The target is the UPF0248 protein Mfer_1226 from Methanobacteriales.

Target sequence: MAQNIINMLKWHPKYDLSNCKITYIHRGSPGNLKTIKGSEIKNIDRGFIILKNDVAIPYHRIVKVQCKNFVWERK

Starting binder sequence: SMLRKFIKLAKKIIKESKGLSKEERSKLEAVLKVAEKAAKTGSLDKDAFFRAFYKALQASPNMQRIFKTSPKFIKLHDMALQLMAQ

A model of the two together, with the target as the first chain:
């Protein structure tokens, strides 16, 4: 689900994934949630996104993607 | 209602677009079919919808260009994104 949303945003001419906010489950952060900007993504893989610091975030941990005039949240 | 608006625009695009190959048109028809099934069943199969839409977007360099430049195709893409986000 999160993978499909991120890929559609990447290809959509009206959106800039690098300016989107991506929130994922992260132990050790307030509320166990951490938010990154799409500009921190190095690569998009089948099972996860890879950040520029080589951290891998599985899609199933992604709970929210927020861009200008668009929001998706995991149910 | 968003789903029915999507179906209406997709049908218009398929009927009125003149420069599409048979393959390009077929990929758009596949997207329409998933959306029409969702209208009948009351539930959108988001995995099938995404796969069909992505295959249409990636069907050819022409389709990739059209989805970046044609207002109707861009609108269809935006509506597809909104349906995926529901």

All structures and binding effects described here were computed by a prediction model, not measured in the laboratory.

## Trial 1: F50→Y

The replacement F50→Y, in the binder's third helix, was predicted to be strongly advantageous. The original phenylalanine lay against N4, N7 and M8 on a helix of the target. Tyrosine kept the packing with N4 and M8 and formed a hydrogen bond to N7, while the binder's H77 gained one to the backbone of target M8. The benefit probably came from keeping an aromatic ring while adding a hydroxyl that suits an asparagine amide. This variant became the running best.

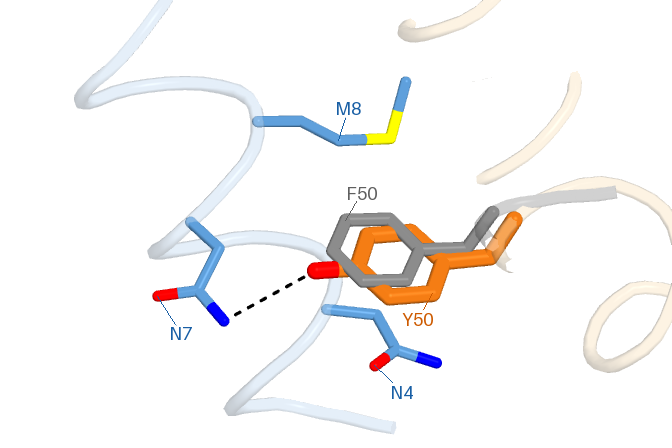
F50→Y beside target N4, N7 and M8, with the old side chain in gray, the new one in orange and target residues in blue. These views use one predicted model apiece and draw its polar contacts as dashes; the text follows the consensus of the predictions, so the two can differ.

## Trial 2: Q82→S

In the binder's fifth helix, Q82→S was predicted to be damaging. Glutamine had only grazed the target's Y15, N69 and F70, and the shorter serine made no lasting contact. Nearby, the binder's D78 gave up its hydrogen bond to target Y15 and formed a salt bridge with target K14. Either the lost reach or this rearrangement may have been responsible. Q82 was retained.

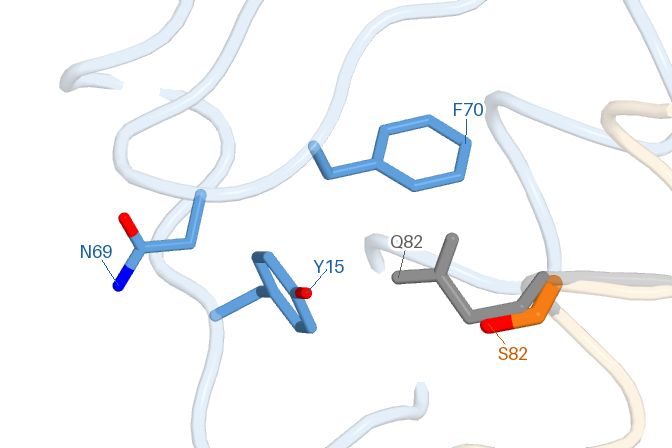
Q82→S with target Y15, N69 and F70.

## Trial 3: Y50→K

The prediction for Y50→K was that it would be severely damaging. Tyrosine had packed against target N4 and M8 and hydrogen-bonded to N7, but with lysine the binder could not be placed reliably on the target. Lysine can donate hydrogen bonds, yet its flexible, charged chain is probably a poor substitute for a flat ring beside methionine. The running best kept Y50.

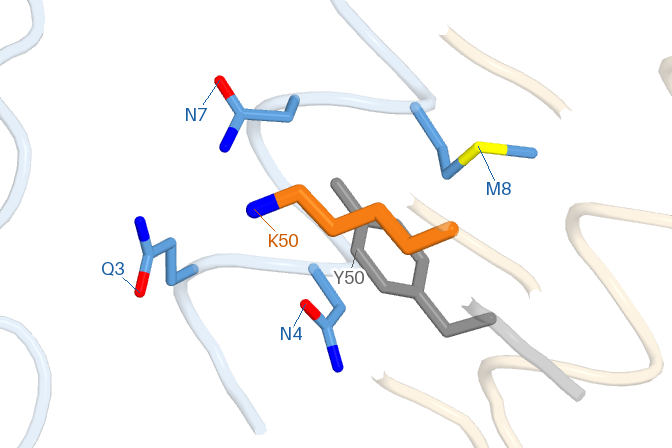
Y50→K with target Q3, N4, N7 and M8.

## Trial 4: I74→E

I74→E, in the fifth helix, was predicted to be damaging. Isoleucine had rested on P13 and K14 in a target loop, whereas glutamate touched only K14 and formed no salt bridge despite the opposite charges. The hydrogen bonds from binder H77 to the target's M8 backbone and from binder D78 to target Y15 also disappeared. A nonpolar side chain appeared to suit the proline ring better, and I74 stayed.

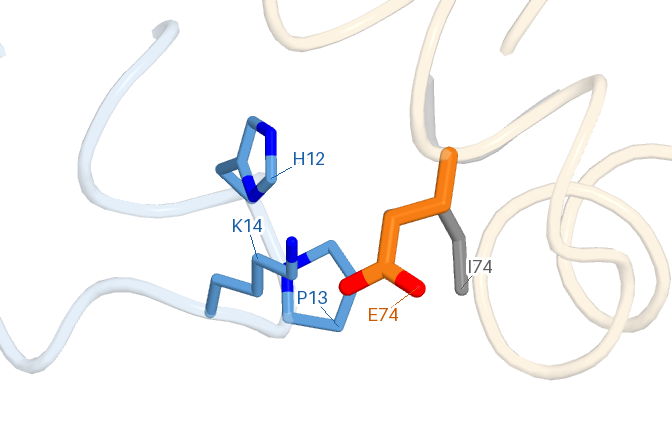
I74→E with target H12, P13 and K14.

## Trial 5: L81→Q

Severe damage was predicted for L81→Q, also in the fifth helix. Leucine had sat among the target's M8, L9, Y15 and F70, a largely hydrophobic patch where helix, loop and strand come together. The glutamine variant yielded no trustworthy bound arrangement. Burying an amide costs favorable interactions with water, which this patch probably could not repay. The replacement was dropped.

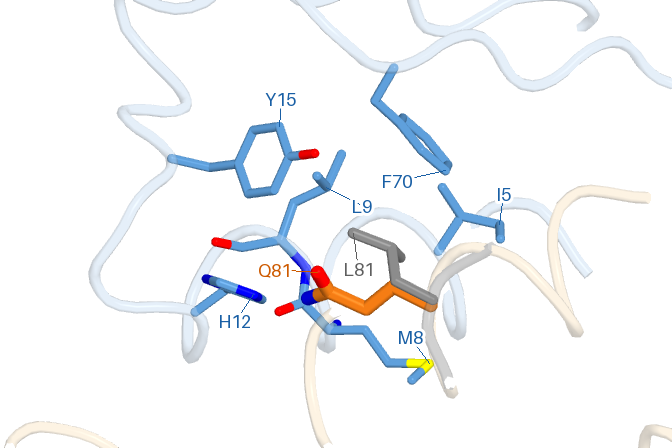
L81→Q, laid onto the earlier design's pose, with target I5, M8, L9, H12, Y15 and F70.

## Trial 6: Y50→L

Y50→L was predicted to be highly damaging. The model could not settle on a binding position for this variant, so no contacts could be compared with tyrosine's against target N4, N7 and M8. Leucine is hydrophobic but has neither a ring nor a hydroxyl. Taken with the phenylalanine and lysine results, this suggested that the site depended on an aromatic shape, with the hydroxyl adding a further benefit. Y50 remained.

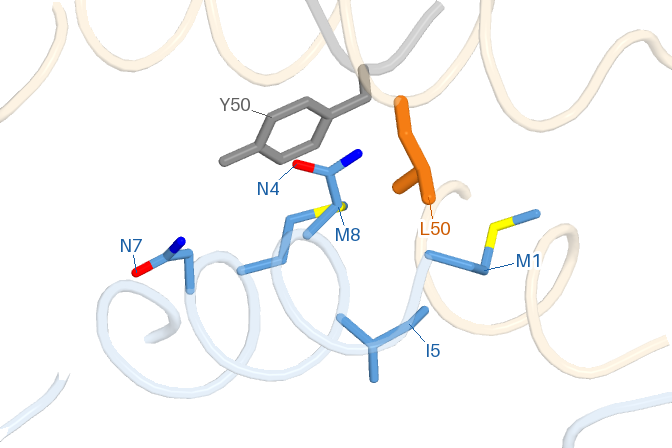
Y50→L with target M1, N4, I5, N7 and M8.

## Trial 7: K68→V

The replacement K68→V, in the binder's fourth helix, was predicted to be damaging. Lysine had only brushed target P13, and valine packed against it more fully, a reasonable pairing of nonpolar groups. However, binder F53 lost its packing with target M8, and binder H77 lost its hydrogen bond to that residue's backbone. The local gain may have been outweighed by a poorer fit around M8. K68 was kept.

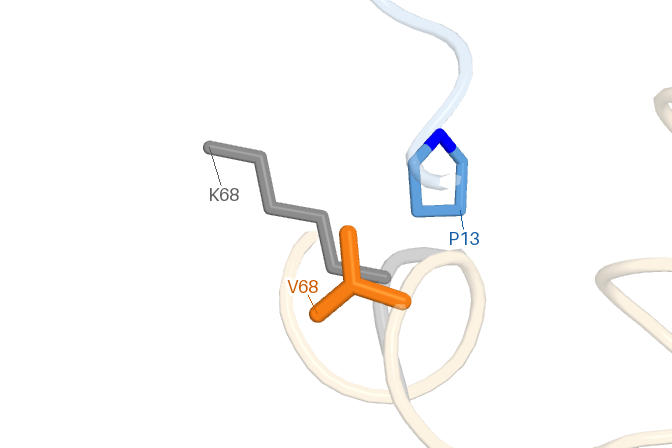
K68→V with target P13.

## Trial 8: D78→R

Reversing a charge in the fifth helix with D78→R was predicted to be damaging. Like aspartate, arginine made a backbone hydrogen bond to target H12 and a hydrogen bond to target Y15. It also packed against H12, and binder I74 gained a backbone hydrogen bond to the same histidine. These contacts did not explain the decline, although a positive charge near the target's K14 could have been unfavorable. The running best retained D78.

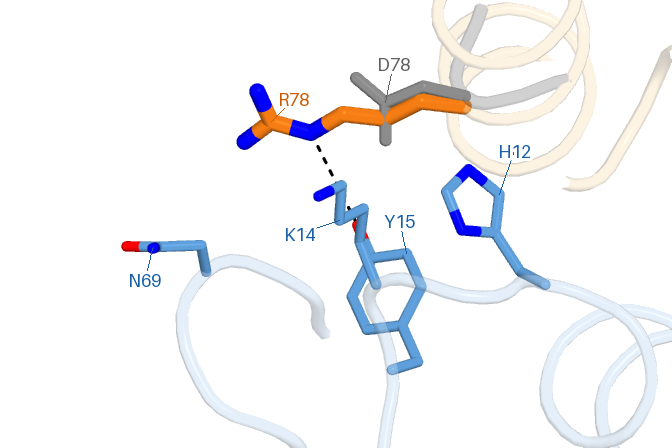
D78→R with target H12, K14, Y15 and N69.

## Trial 9: A85→M

Near the end of the fifth helix, A85→M was predicted to be severely damaging. Alanine's methyl group had fitted against F70 and W72 on a target strand. Methionine often pairs well with aromatic rings, but here it left the complex without a dependable predicted arrangement. The likeliest reading was that the helix approached the strand too closely to admit a long side chain. A85 stayed.

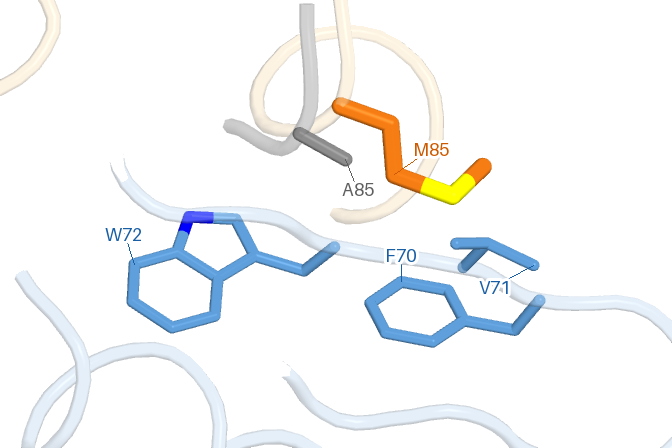
A85→M with target F70, V71 and W72.

## Trial 10: A80→F

A80→F, another fifth-helix replacement, was predicted to be very damaging. Alanine had made only marginal contact with target M8, and the phenylalanine variant could not be docked with any certainty. The ring may have crowded the interface or disturbed the packing of the binder's own helices, so the light original contact did not necessarily signal spare room. The replacement was not carried forward.

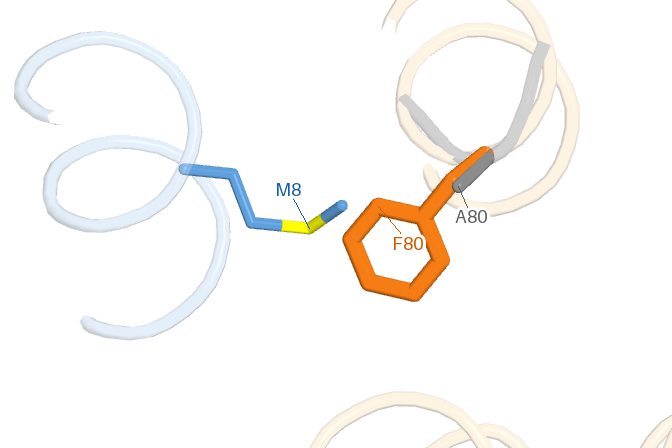
A80→F, laid onto the earlier design's pose, with target M8.

## Trial 11: D47→E

In the third helix, D47→E was predicted to be advantageous. Aspartate had hydrogen-bonded to target N4 in the starting design, but in the running best it scarcely reached that residue. Glutamate restored the bond. Its extra methylene group probably carried the same carboxylate within comfortable range of the asparagine amide. This design, with E47 and Y50, became the running best.

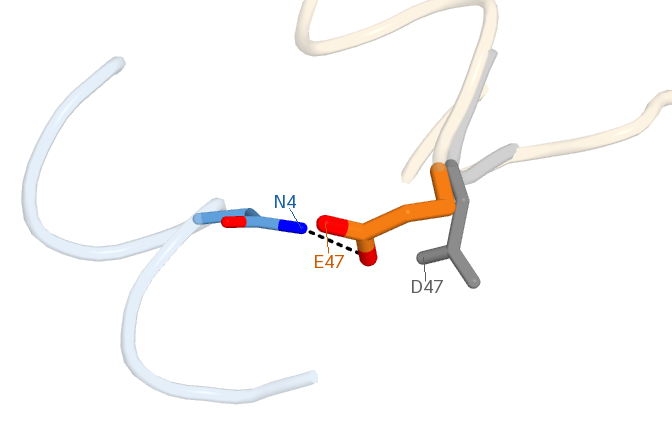
D47→E with target N4.

## Trial 12: E47→Y

E47→Y was predicted to be damaging. Glutamate's hydrogen bond to target N4 was lost, and tyrosine merely skimmed the target's M1 and N4. Together with the aspartate result, this suggested that the position rewarded a well-placed hydrogen bond partner more than added bulk. E47 was retained.

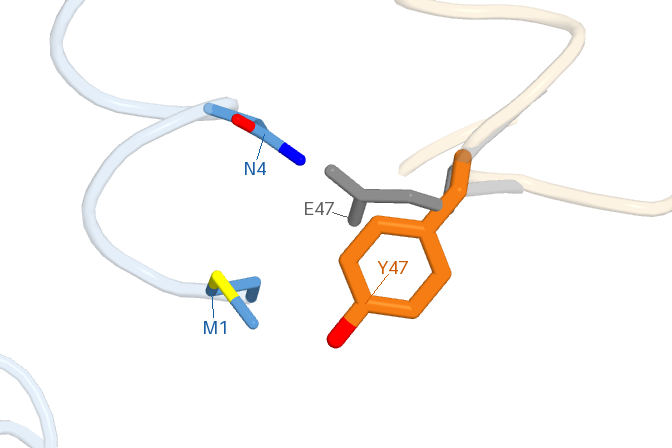
E47→Y with target M1 and N4.

## Trial 13: Q82→K

A damaging effect was predicted for Q82→K. Glutamine had lightly touched target N69 and F70, whereas lysine found no stable contact. Since both short serine and long lysine had fared worse, length alone could not account for the preference. The neutral amide may have suited this edge of the interface, though such faint contacts offered little explanation. Q82 stayed in place.

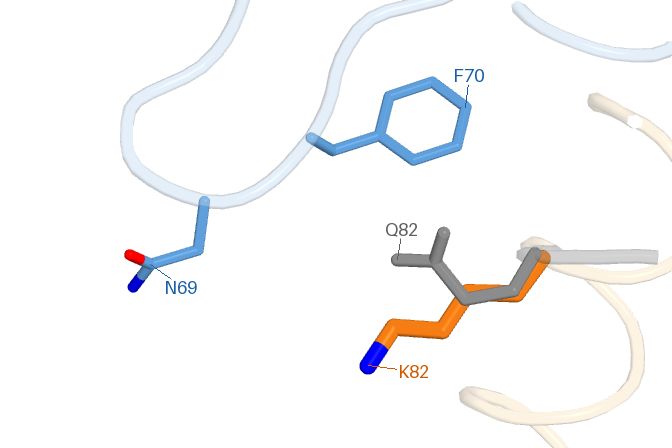
Q82→K with target N69 and F70.

## Trial 14: H77→F

The replacement H77→F, in the fifth helix, was predicted to be advantageous. Histidine had packed against target W11 and H12 and hydrogen-bonded to the backbone of target M8. Phenylalanine could not form that bond, but it packed against M8, W11, H12 and P13, and the binder's K68 also settled against P13. A larger, nonpolar ring apparently filled the junction of the target's helix and loop well enough to outweigh the lost bond. F77 joined E47 and Y50 in the running best.

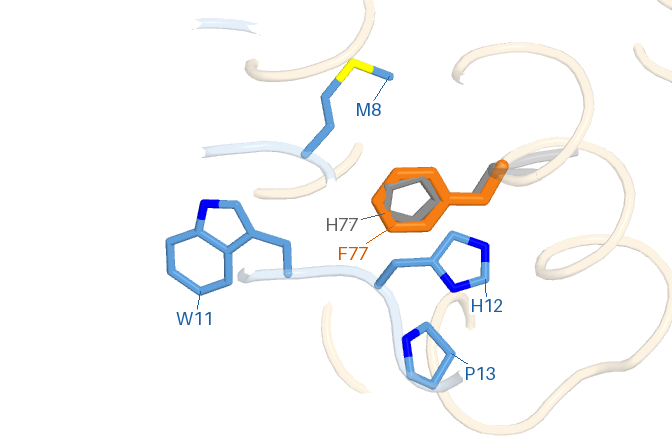
H77→F with target M8, W11, H12 and P13.

## Trial 15: F77→T

F77→T was predicted to be severely damaging. Threonine still touched target W11 and H12 but lost phenylalanine's contacts with M8 and P13. Binder F53 also came away from target M8, and binder K68 from target P13. A small, branched side chain probably left unfilled the space that histidine had occupied adequately and phenylalanine more completely. The running best kept F77.

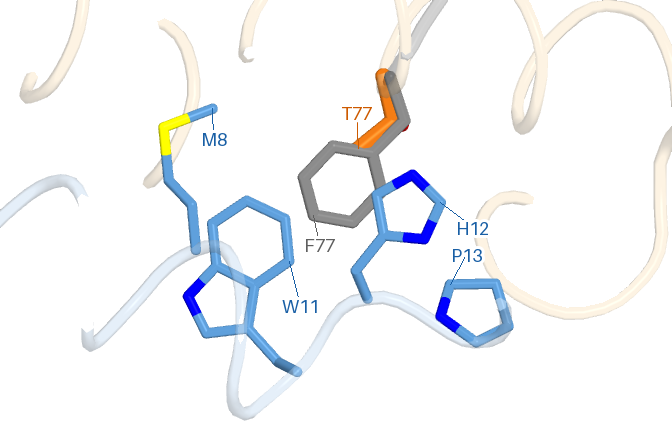
F77→T with target M8, W11, H12 and P13.

## Trial 16: L81→F

For L81→F, the predicted effect was strongly damaging. Phenylalanine preserved leucine's packing against target M8, L9, H12, Y15 and F70 and reached I5 as well. Elsewhere, however, the binder lost the packing of K68 against target P13, the hydrogen bond from D78 to target H12, and the packing of A85 against target W72. The bulkier ring may have wedged the helix out of position. With the glutamine result, this implied that both size and hydrophobicity mattered, and L81 was kept.

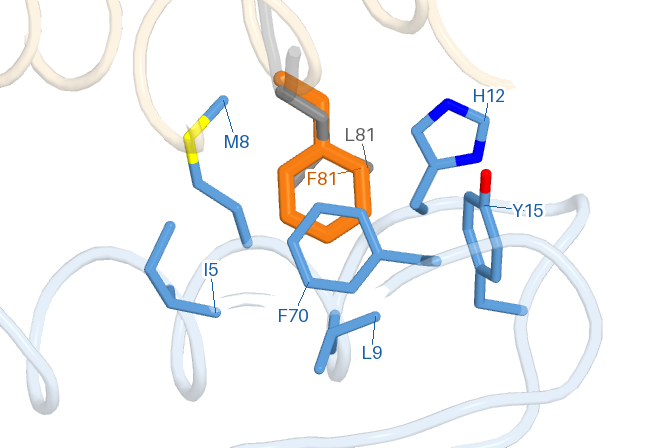
L81→F with target I5, M8, L9, H12, Y15 and F70.

## Trial 17: Q58→R

In the third helix, Q58→R was predicted to be tolerated, with essentially no change in outcome. Glutamine and arginine both packed against target W11. Either long side chain could presumably lie along the tryptophan ring, and the added charge brought no evident benefit. The running best retained Q58.

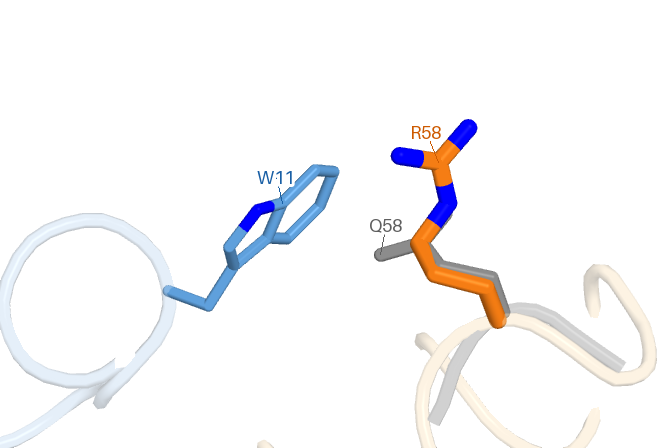
Q58→R with target W11.

## The final design

The best design overall carried F50→Y, D47→E and H77→F. It was predicted to be a large improvement on the starting binder, and its interface was modelled with confidence.

Final binder sequence: SMLRKFIKLAKKIIKESKGLSKEERSKLEAVLKVAEKAAKTGSLDKEAFYRAFYKALQASPNMQRIFKTSPKFIKLFDMALQLMAQ

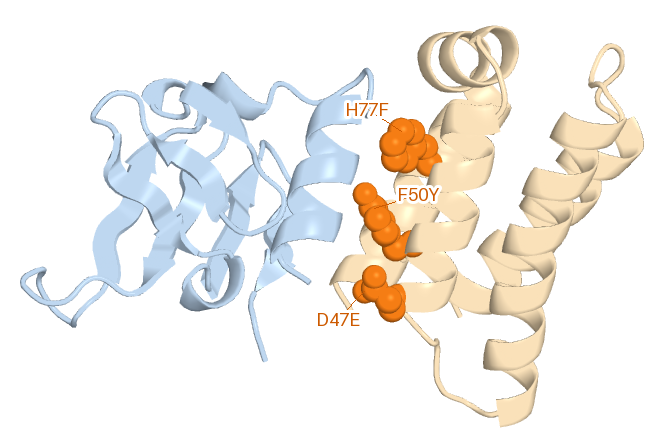
The whole final complex, with the target in pale blue, the binder in pale orange and the side chains that differ from the start as orange spheres.

The predictions favored a binder that enclosed the target's M8 in nonpolar side chains and placed hydrogen bond partners around that core. Along the target's helix, the preferred residues were glutamate at binder position 47, long enough to reach N4, and tyrosine at 50, offering a ring to M8 and a hydroxyl to N7. Binder F53 and M84 also covered target M8, while L57 and Q58 lay against target W11. Of those, only position 58 was varied, and it accepted arginine.

Toward the target's loop and strand, the predictions favored phenylalanine at binder position 77, nonpolar isoleucine at 74 against target P13, and aspartate at 78, which in the final design hydrogen-bonded to target H12 and formed a salt bridge with target K14. Position 81 was best served by leucine, a medium-sized hydrophobic residue, and position 85 by a small alanine against target F70 and W72. Lysine at 68 and glutamine at 82 were also preferred to the alternatives tried.

The predictions argued most strongly against removing the ring at binder position 50 or 77, placing a polar or larger residue at 81, and adding bulk at 80 or 85. They also disfavored tyrosine at 47, a negative charge at 74 and a positive one at 78. Extra contact at a replaced residue was not enough in itself, and the favored designs preserved the fit of the surrounding interface.